Researcher: The target is a thermonuclease family protein from Ascidiaceihabitans sp., possibly a single domain of it: MSGLPIRLNGLDGPELDERGGKAGKRFMQGLVLHKPVQCELTGAKTYDRWVGTCYFNGVDIAQIAVSEGHARDCPRYSRGRYKKFETSASRRIRRKSYCR

The starting nanobody, numbered sequentially along its chain, is: QVQLVESGGGLVQAGGSLRLSCAASGSITNFLIRGWYRQAPGKQRELVATILDNGLTLYADSVKGRFTISRDNAKNTVYLQMNSLKPEDTAVYYCRHLQIPNRRLYIYWGQGTQVTVSS

This is the structural model for those sequences.
């Protein structure tokens, strides 16, 4: 991988300057470090990142992030794909208005 | 199938220490994520500490500096060292194990071990 920054489609998580944002970043970096992650890009950009869905051993890593409480479903872009993996911790994350 | 057995809970005075253990048995692959959660009466289950397969650790703010998660991969065991315990730490503590043995995510929970911190 060329180190391309990728935003995971359909997730709603704290920004880096919000409570939980730095922990979420550390979690995702640790989760993917030295692992063969395969990504399918949508062709869209948000700011300076490509948008995509990424997999490790066939498992969508966004699903893991939600189940571990670092993000929640963003229904506008996910069509509810990650809602069933939300925990009480992930539901405590403030949902952004653009995710409705 | 994976079974998780917690041990090490009990009654302790405020300021004291306990060490929890979570032994995993069964069809264990290299774990991806293991951790400790807790649930106090009338509250939702909350994350306490996480350790990833690469050794990265994450802690809830309420326990940073007091609790330490560690592992012994040869024994398929994860530990939670709990120091400077407070009455607010009273809860049932659960071990969680997450693995992807064959392109499918499996999440397992232990039965829980009670920790009671008296003032």
């Amino acid at each position: 991988m060329s180190g391309l920054p990728i935003r995971l489609n359909g997730l709603d998580g704290p920004e880096l300057d919000e409570r939980g944002g730095k922990a979420g970043k550390r979690f995702m970096q640790g989760l993917v470090l030295h692992k063969p992650v395969q990504c399918e890009l949508t062709g869209a950009k948000t700011y300076d990142r490509w948008v995509g869905t990424c997999y490790f051993n066939g498992v969508d890593i966004a699903q893991i992030a939600v189940s571990e409480g670092h993000a929640r479903d963003c229904p506008r872009y996910s069509r509810g794909r990650y809602k069933k993996f939300e925990t009480s911790a992930s539901r405590r994350i403030r949902r952004k208005s653009y995710c409705r | 199938q994976v079974q998780l057995v917690e041990s090490g809970g009990g009654l302790v005075q405020a300021g004291g220490s306990l060490r929890l253990s979570c032994a995993a048995s069964g069809s264990i692959t290299n774990f991806l994520i293991r951790g400790w959660y807790r649930q106090a009466p009338g509250k939702q289950r909350e994350l306490v500490a996480t350790i990833l397969d690469n050794g990265l650790t994450l802690y809830a703010d309420s326990v940073k500096g007091r609790f330490t998660i560690s592992r012994d991969n040869a024994k398929n065991t994860v530990y939670l060292q709990m120091n400077s315990l407070k009455p607010e730490d009273t809860a049932v503590y659960y071990c969680r194990h997450l693995q992807i043995p064959n392109r499918r995510l499996y999440i397992y929970w232990g039965q829980g071990t009670q920790v009671t911190v008296s003032s």

Modeller: All structures and binding outcomes here come from computation rather than measurement.

Researcher: In the first trial, what does L56S+R96N do to the nanobody?

Modeller: It is predicted to diminish binding sharply, and the variant has no reliable placement on the target. In the starting design, L56 in CDR2 rests against the target's R26. R96 in CDR3 forms a salt bridge with the target's E68 and a hydrogen bond to the backbone of its S67. Serine offers little nonpolar surface, and asparagine lacks arginine's reach and charge, so either substitution could be responsible. The starting design remains the running best.

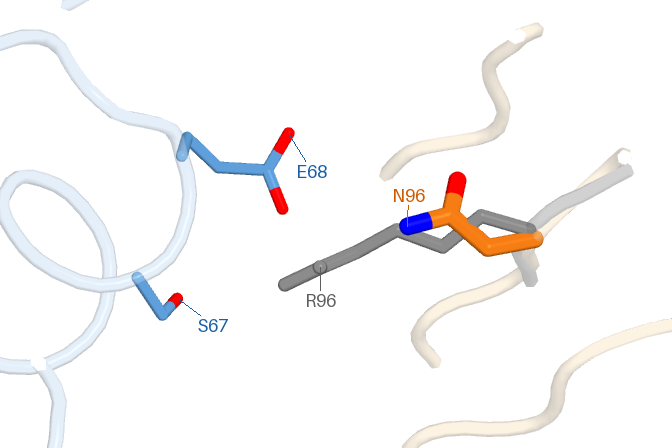
R96N laid onto the earlier pose near S67 and E68, with the old side chain gray, the new one orange and target residues blue, as in all close-ups. Throughout, dashed lines are the polar contacts of just the one model drawn; the description keeps to bonds found in a majority of the models.

Researcher: What about Q99Y, in CDR3?

Modeller: Predicted binding is essentially unchanged. Neither glutamine nor tyrosine keeps steady contact with the target. Nearby, the binder's I100 and R103 gain hydrogen bonds to the target's N57, and I100 reaches its I64, while R103 stops nestling against N57. These adjustments bring no net benefit, so Q99Y is not kept.

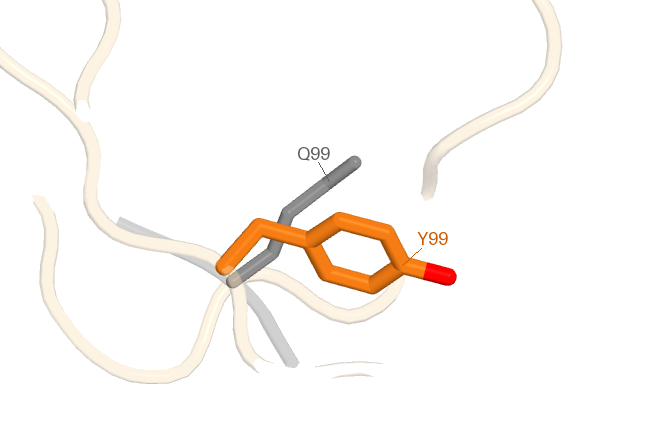
Q99Y, with no target residue close enough to draw.

Researcher: And P101S, in the same loop?

Modeller: It outperforms the running best in silico. Position 101 has no lasting target contact before or after, but its neighbours shift. The binder's I100 now leans on the target's N57, R103 moves from N57 to G58, and L105 loses the target's Q63. Proline restricts the backbone, so serine may let the loop settle more comfortably, though the contacts alone don't establish that. P101S is carried forward in the new running best.

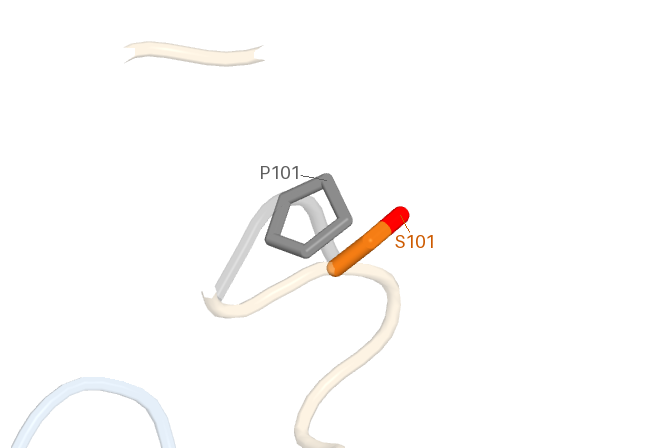
P101S, with no target residue near enough to be shown.

Researcher: How does R104W fare on that background?

Modeller: The variant is far less likely to bind, by the model, and has no dependable docked structure. R104, in CDR3, only grazes the target's V59, so lost contact hardly explains the result. Tryptophan's rigid rings may fit poorly where a flexible, charged chain does, or may disturb the loop. The arginine stays.

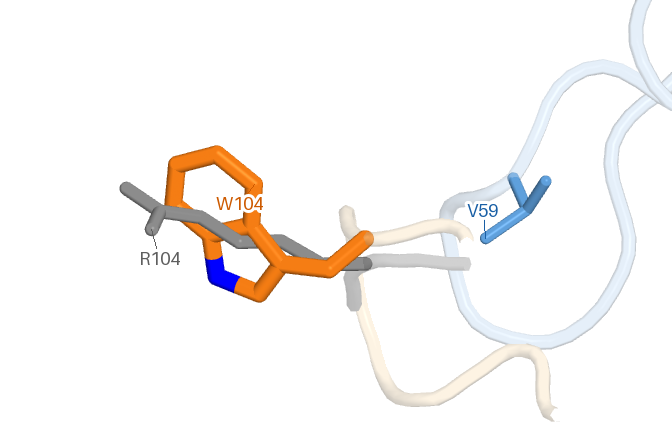
R104W superimposed on the earlier pose beside the target's V59.

Researcher: What happens with L52I+D53G, in CDR2?

Modeller: The pair underperforms badly in silico, leaving the complex unresolved. In the running best, L52 lies against F27, G30 and L31 on a target helix, and D53 makes a salt bridge with the target's K35. Isoleucine branches closer to the backbone and may sit differently on that surface. Glycine removes the charge and loosens the loop. Their effects can't be separated, and both are dropped.

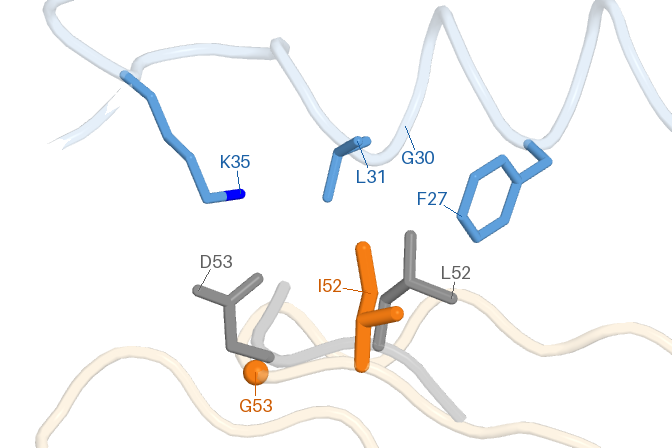
L52I+D53G laid onto the earlier pose, with the target's F27, G30, L31 and K35.

Researcher: And I33N+D53R?

Modeller: A large drop in binding is predicted, with no trustworthy pose. I33, in CDR1, normally touches the target's F27 and E68, and asparagine would put a polar amide against that aromatic ring. D53R replaces the acidic partner of the target's K35 with a positive charge, which could repel it. Both explanations are plausible, and neither is isolated. The running best stands.

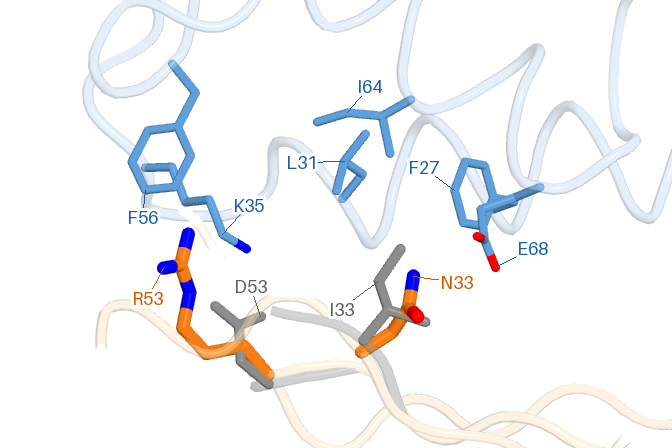
I33N+D53R overlaid on the earlier pose among the target's F27, L31, K35, F56, I64 and E68.

Researcher: What comes of L52Y+I100Q?

Modeller: This design is much less likely to bind, by the model, and its position on the target is uncertain. Tyrosine brings bulk and a hydroxyl to the patch of target F27, G30 and L31 that leucine covers. In CDR3, I100 sits against the target's loop residues F56, N57 and V59, a largely nonpolar surface that glutamine may suit poorly. Either could do the damage, and neither is kept.

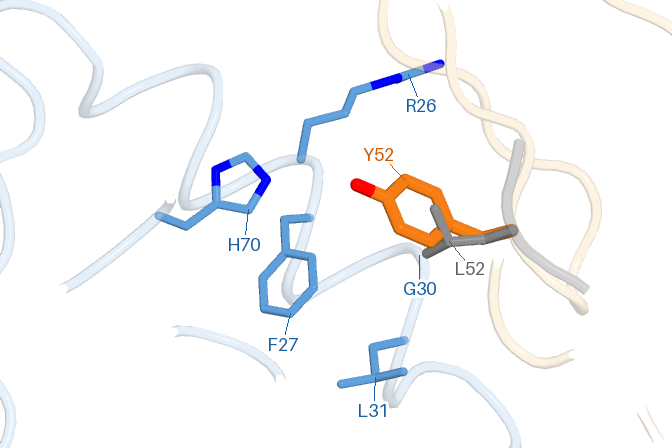
L52Y with the target's R26, F27, G30, L31 and H70.

Researcher: How about L32V+I100A?

Modeller: Together they are predicted to diminish binding greatly, and no credible complex emerges. L32, in CDR1, contacts the target's L31 and F56, and I100 meets that same F56. Both replacements are nonpolar but smaller, so they may leave the surface around this ring poorly covered. How much each contributes is unknown, and the pair is discarded.

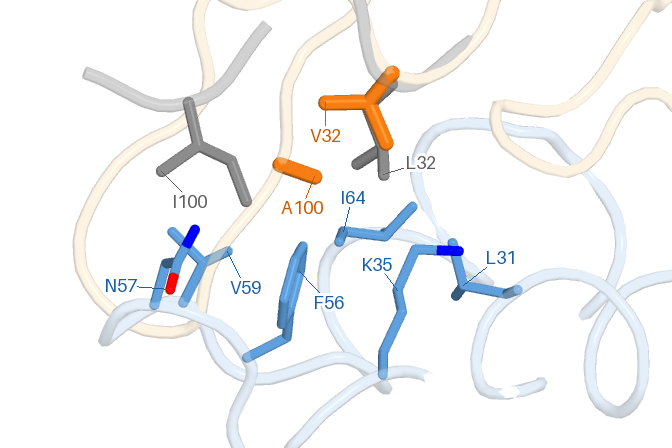
L32V+I100A placed on the earlier pose near the target's L31, K35, F56, N57, V59 and I64.

Researcher: What does R96Y+I100V give?

Modeller: It underperforms by a wide margin in silico, without a convincing pose. Tyrosine cannot reproduce R96's salt bridge to the target's E68, and valine is a carbon short of the isoleucine that meets the target's F56, N57 and V59. Both trials replacing R96 fare badly, which fits a need for its charge, but each includes another substitution. R96 and I100 are retained.

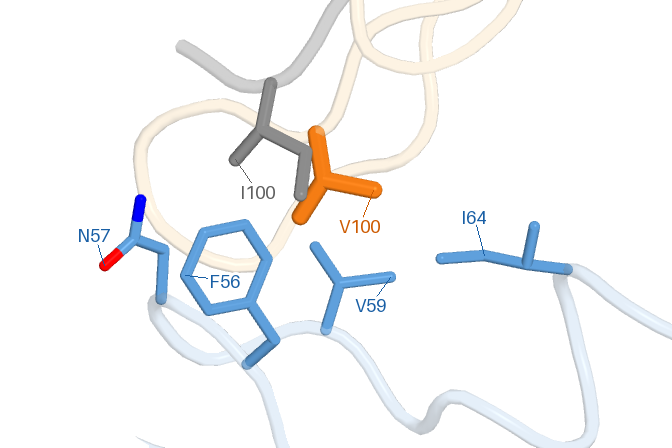
I100V laid onto the earlier pose with the target's F56, N57, V59 and I64.

Researcher: And R103Y alone?

Modeller: It is predicted to diminish binding severely, and the nanobody can't be placed with any assurance. R103, in CDR3, lies against G58 in the target's loop. Glycine has no side chain, so this is a close approach to the backbone, which a flexible arginine may manage better than a stiff ring. The lost charge could also matter. The running best is unchanged.

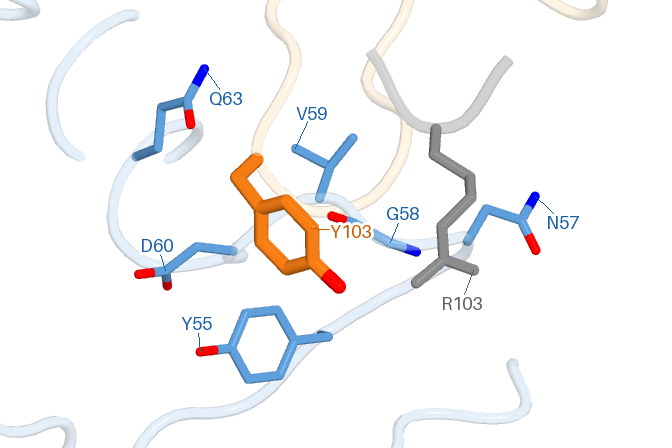
R103Y superimposed on the earlier pose near the target's Y55, N57, G58, V59, D60 and Q63.

Researcher: What is the result for N54L+L58Y, in CDR2?

Modeller: The variant is less likely to bind, by the model, and it adopts a different pose. Previously, N54 donates a hydrogen bond to the backbone of the target's G30, and L58 rests on its R26 and F27. Now L54 lies against the target's E68, with a backbone hydrogen bond to it, while Y58 only brushes the target's N57. Leucine's side chain cannot hydrogen bond and tyrosine needs more room, so either may unsettle the original arrangement. Neither is carried forward.

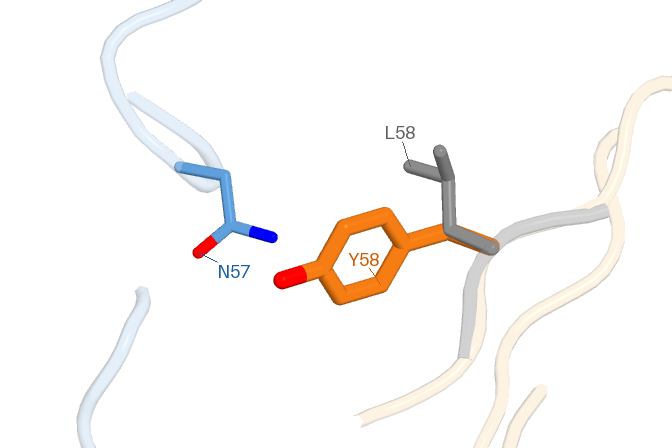
L58Y near the target's N57, with the old binder laid onto the new pose.

Researcher: How does L32F+R103I do?

Modeller: It heavily underperforms the running best in silico, and no well-defined complex forms. Phenylalanine could crowd the target's L31 and F56, where L32 fits. Isoleucine removes the long, charged chain beside the target's G58. Since another replacement of R103 is very costly alone, this trial says little about F32 itself. Both are set aside.

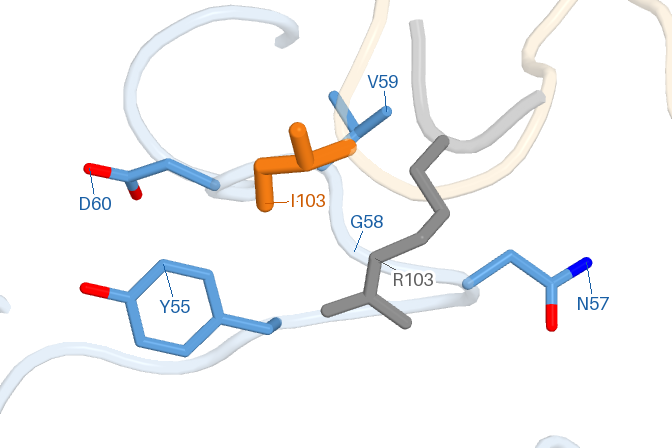
R103I overlaid on the earlier pose beside the target's Y55, N57, G58, V59 and D60.

Researcher: What about L32P?

Modeller: That makes the nanobody far less likely to bind, by the model, with no settled pose. Proline lacks leucine's reach toward the target's L31 and F56. It also constrains the backbone and removes its amide hydrogen, so the cause could be lost contact, a distorted CDR1 or both. L32 stays.

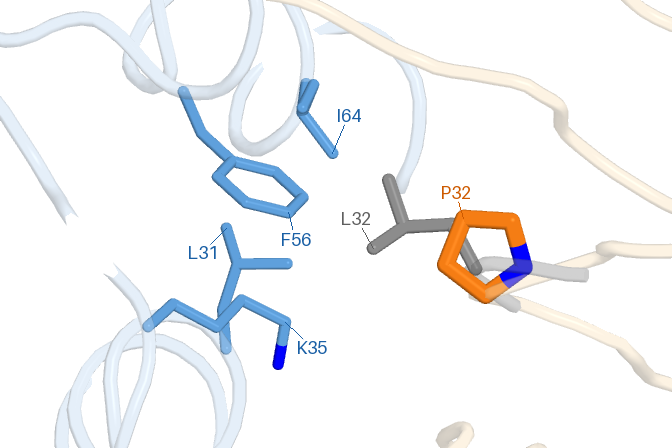
L32P laid onto the earlier pose with the target's L31, K35, F56 and I64.

Researcher: And L56Q, in CDR2?

Modeller: It is predicted to diminish binding. Leucine's close contact with the target's R26 gives way to a hydrogen bond from glutamine to that residue's backbone. CDR1 also rearranges: the binder's F31 takes over the target's L31 and F56 from L32 and touches K35, while I33 loses the target's E68. The new bond apparently doesn't repay those changes, suggesting that nonpolar contact serves better here. L56 is kept.

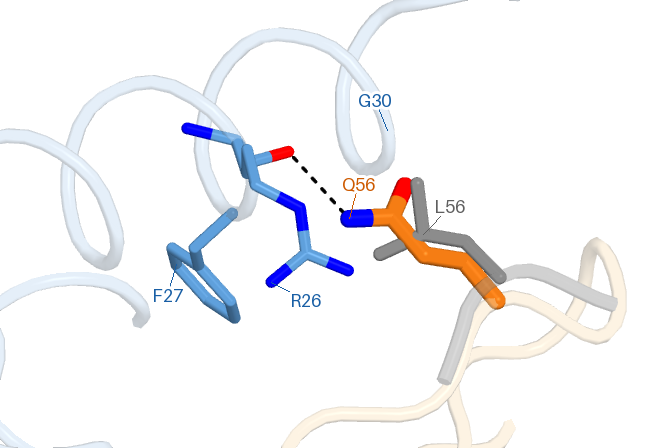
L56Q with the target's R26, F27 and G30.

Researcher: What does L32S do?

Modeller: It underperforms drastically in silico, and the binding geometry is left undetermined. Serine is small and polar, so it would leave the target's L31 and F56 largely uncovered. It doesn't impose proline's backbone restriction, which strengthens the inference that leucine's nonpolar side chain itself matters. The running best holds.

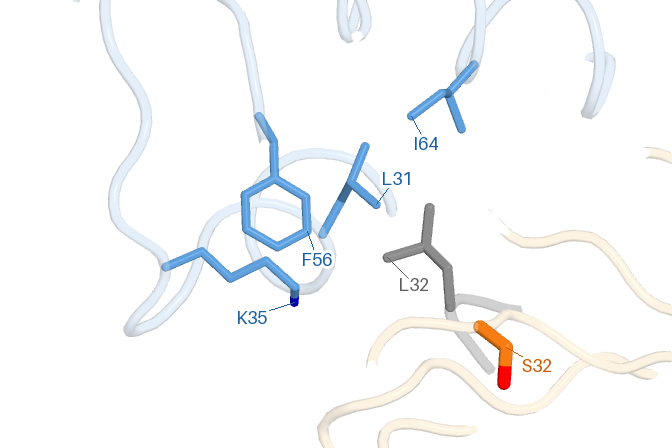
L32S placed on the earlier pose near the target's L31, K35, F56 and I64.

Researcher: How does L32I+L52F compare?

Modeller: It is about as likely to bind as the running best, by the model. I32 keeps the target's F56 and trades its L31 for I64. F52 covers the target's F27, G30 and L31, as leucine does. The binder's N54 and L56 also settle against the target's G30, with L56 reaching Q29. Both positions evidently accept certain other sizeable nonpolar side chains, at least in combination. With no gain, the pair is not adopted.

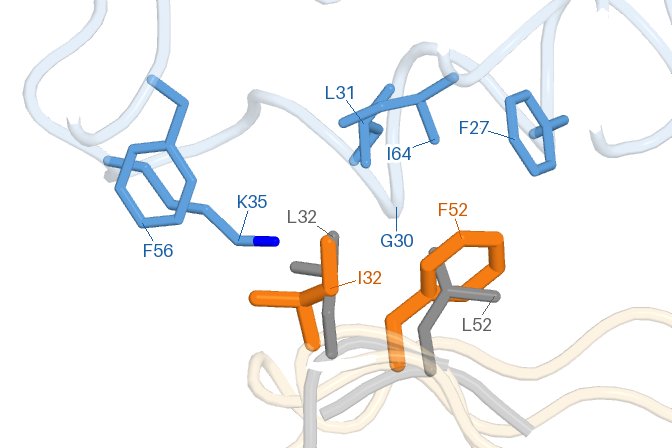
L32I+L52F with the target's F27, G30, L31, K35, F56 and I64.

Researcher: What about I28V+Q99R, in CDR1 and CDR3?

Modeller: The pair underperforms in silico. Neither position holds a steady target contact before or after, yet the pose shifts. In CDR3, L98 loses the target's E68, I100 loses its N57 and L105 its V59. The effect seems indirect, perhaps through loop shape or the added charge, and can't be assigned to one substitution. Both are left out.

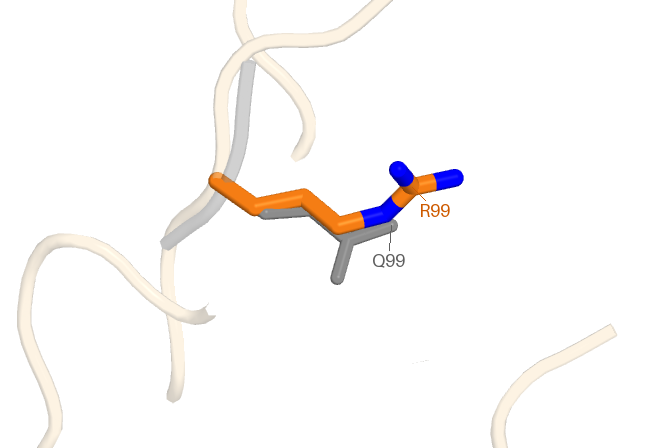
Q99R, with no target residue within drawing distance.

Researcher: And I33V+Y106L?

Modeller: It is predicted to boost binding substantially. The smaller V33 keeps isoleucine's contacts with the target's F27 and E68. Position 106, in CDR3, has no steady target contact as tyrosine or leucine, though neighbouring L105 regains the target's Q63 and loses its V59. Such modest changes don't explain so large a gain. The loops may sit better, but neither substitution can be credited alone. Both join the running best.

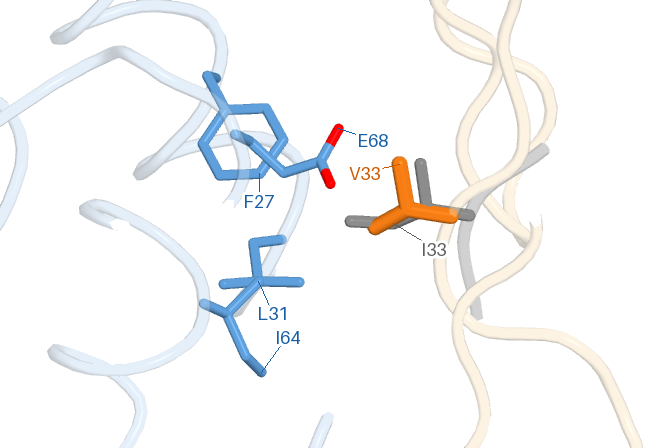
I33V with the target's F27, L31, I64 and E68.

Researcher: Which design comes out best overall?

Modeller: The one carrying I33V+P101S+Y106L, which far outperforms the start in silico, although its predicted interface is only moderately certain. Its sequence is: QVQLVESGGGLVQAGGSLRLSCAASGSITNFLVRGWYRQAPGKQRELVATILDNGLTLYADSVKGRFTISRDNAKNTVYLQMNSLKPEDTAVYYCRHLQISNRRLLIYWGQGTQVTVSS

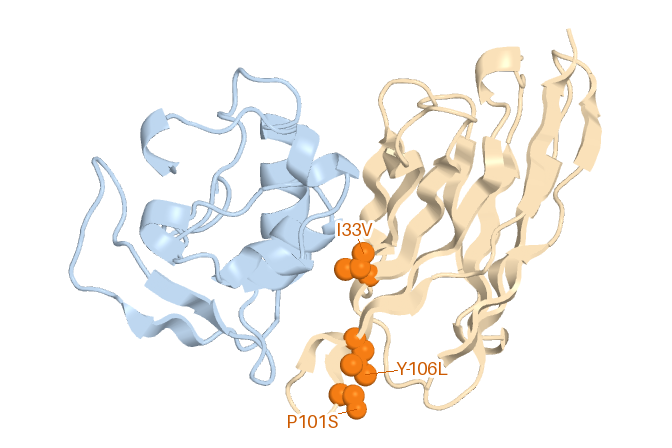
The whole final complex, with the target pale blue, the binder pale orange and side chains that differ from the start as orange spheres.

Researcher: So what does this target want from a binder?

Modeller: The predictions favor nonpolar cover over the target's F27, L31, F56, V59 and I64. On the binder, that means leucine at 32, valine at 33, leucine at 52, isoleucine at 100 and leucine at 105, with L56 and L58 against the target's R26. Isoleucine at 32 and phenylalanine at 52 are tolerated together.

They also favor keeping the polar partners: binder D53 for target K35, N54 for the backbone of G30, and R96 for E68 and S67. Support for these comes from contacts and paired substitutions only. The framework's Q44 and R45 meet the target's S88, and Q44 also hydrogen bonds to its R92, but no trial varies them.

The clearest things to avoid are serine or proline at 32, glutamine at 56, tyrosine at 103 and tryptophan at 104. The predicted gains come from keeping the main contacts while adjusting residues beside them, with serine at 101 and the combination of valine at 33 and leucine at 106.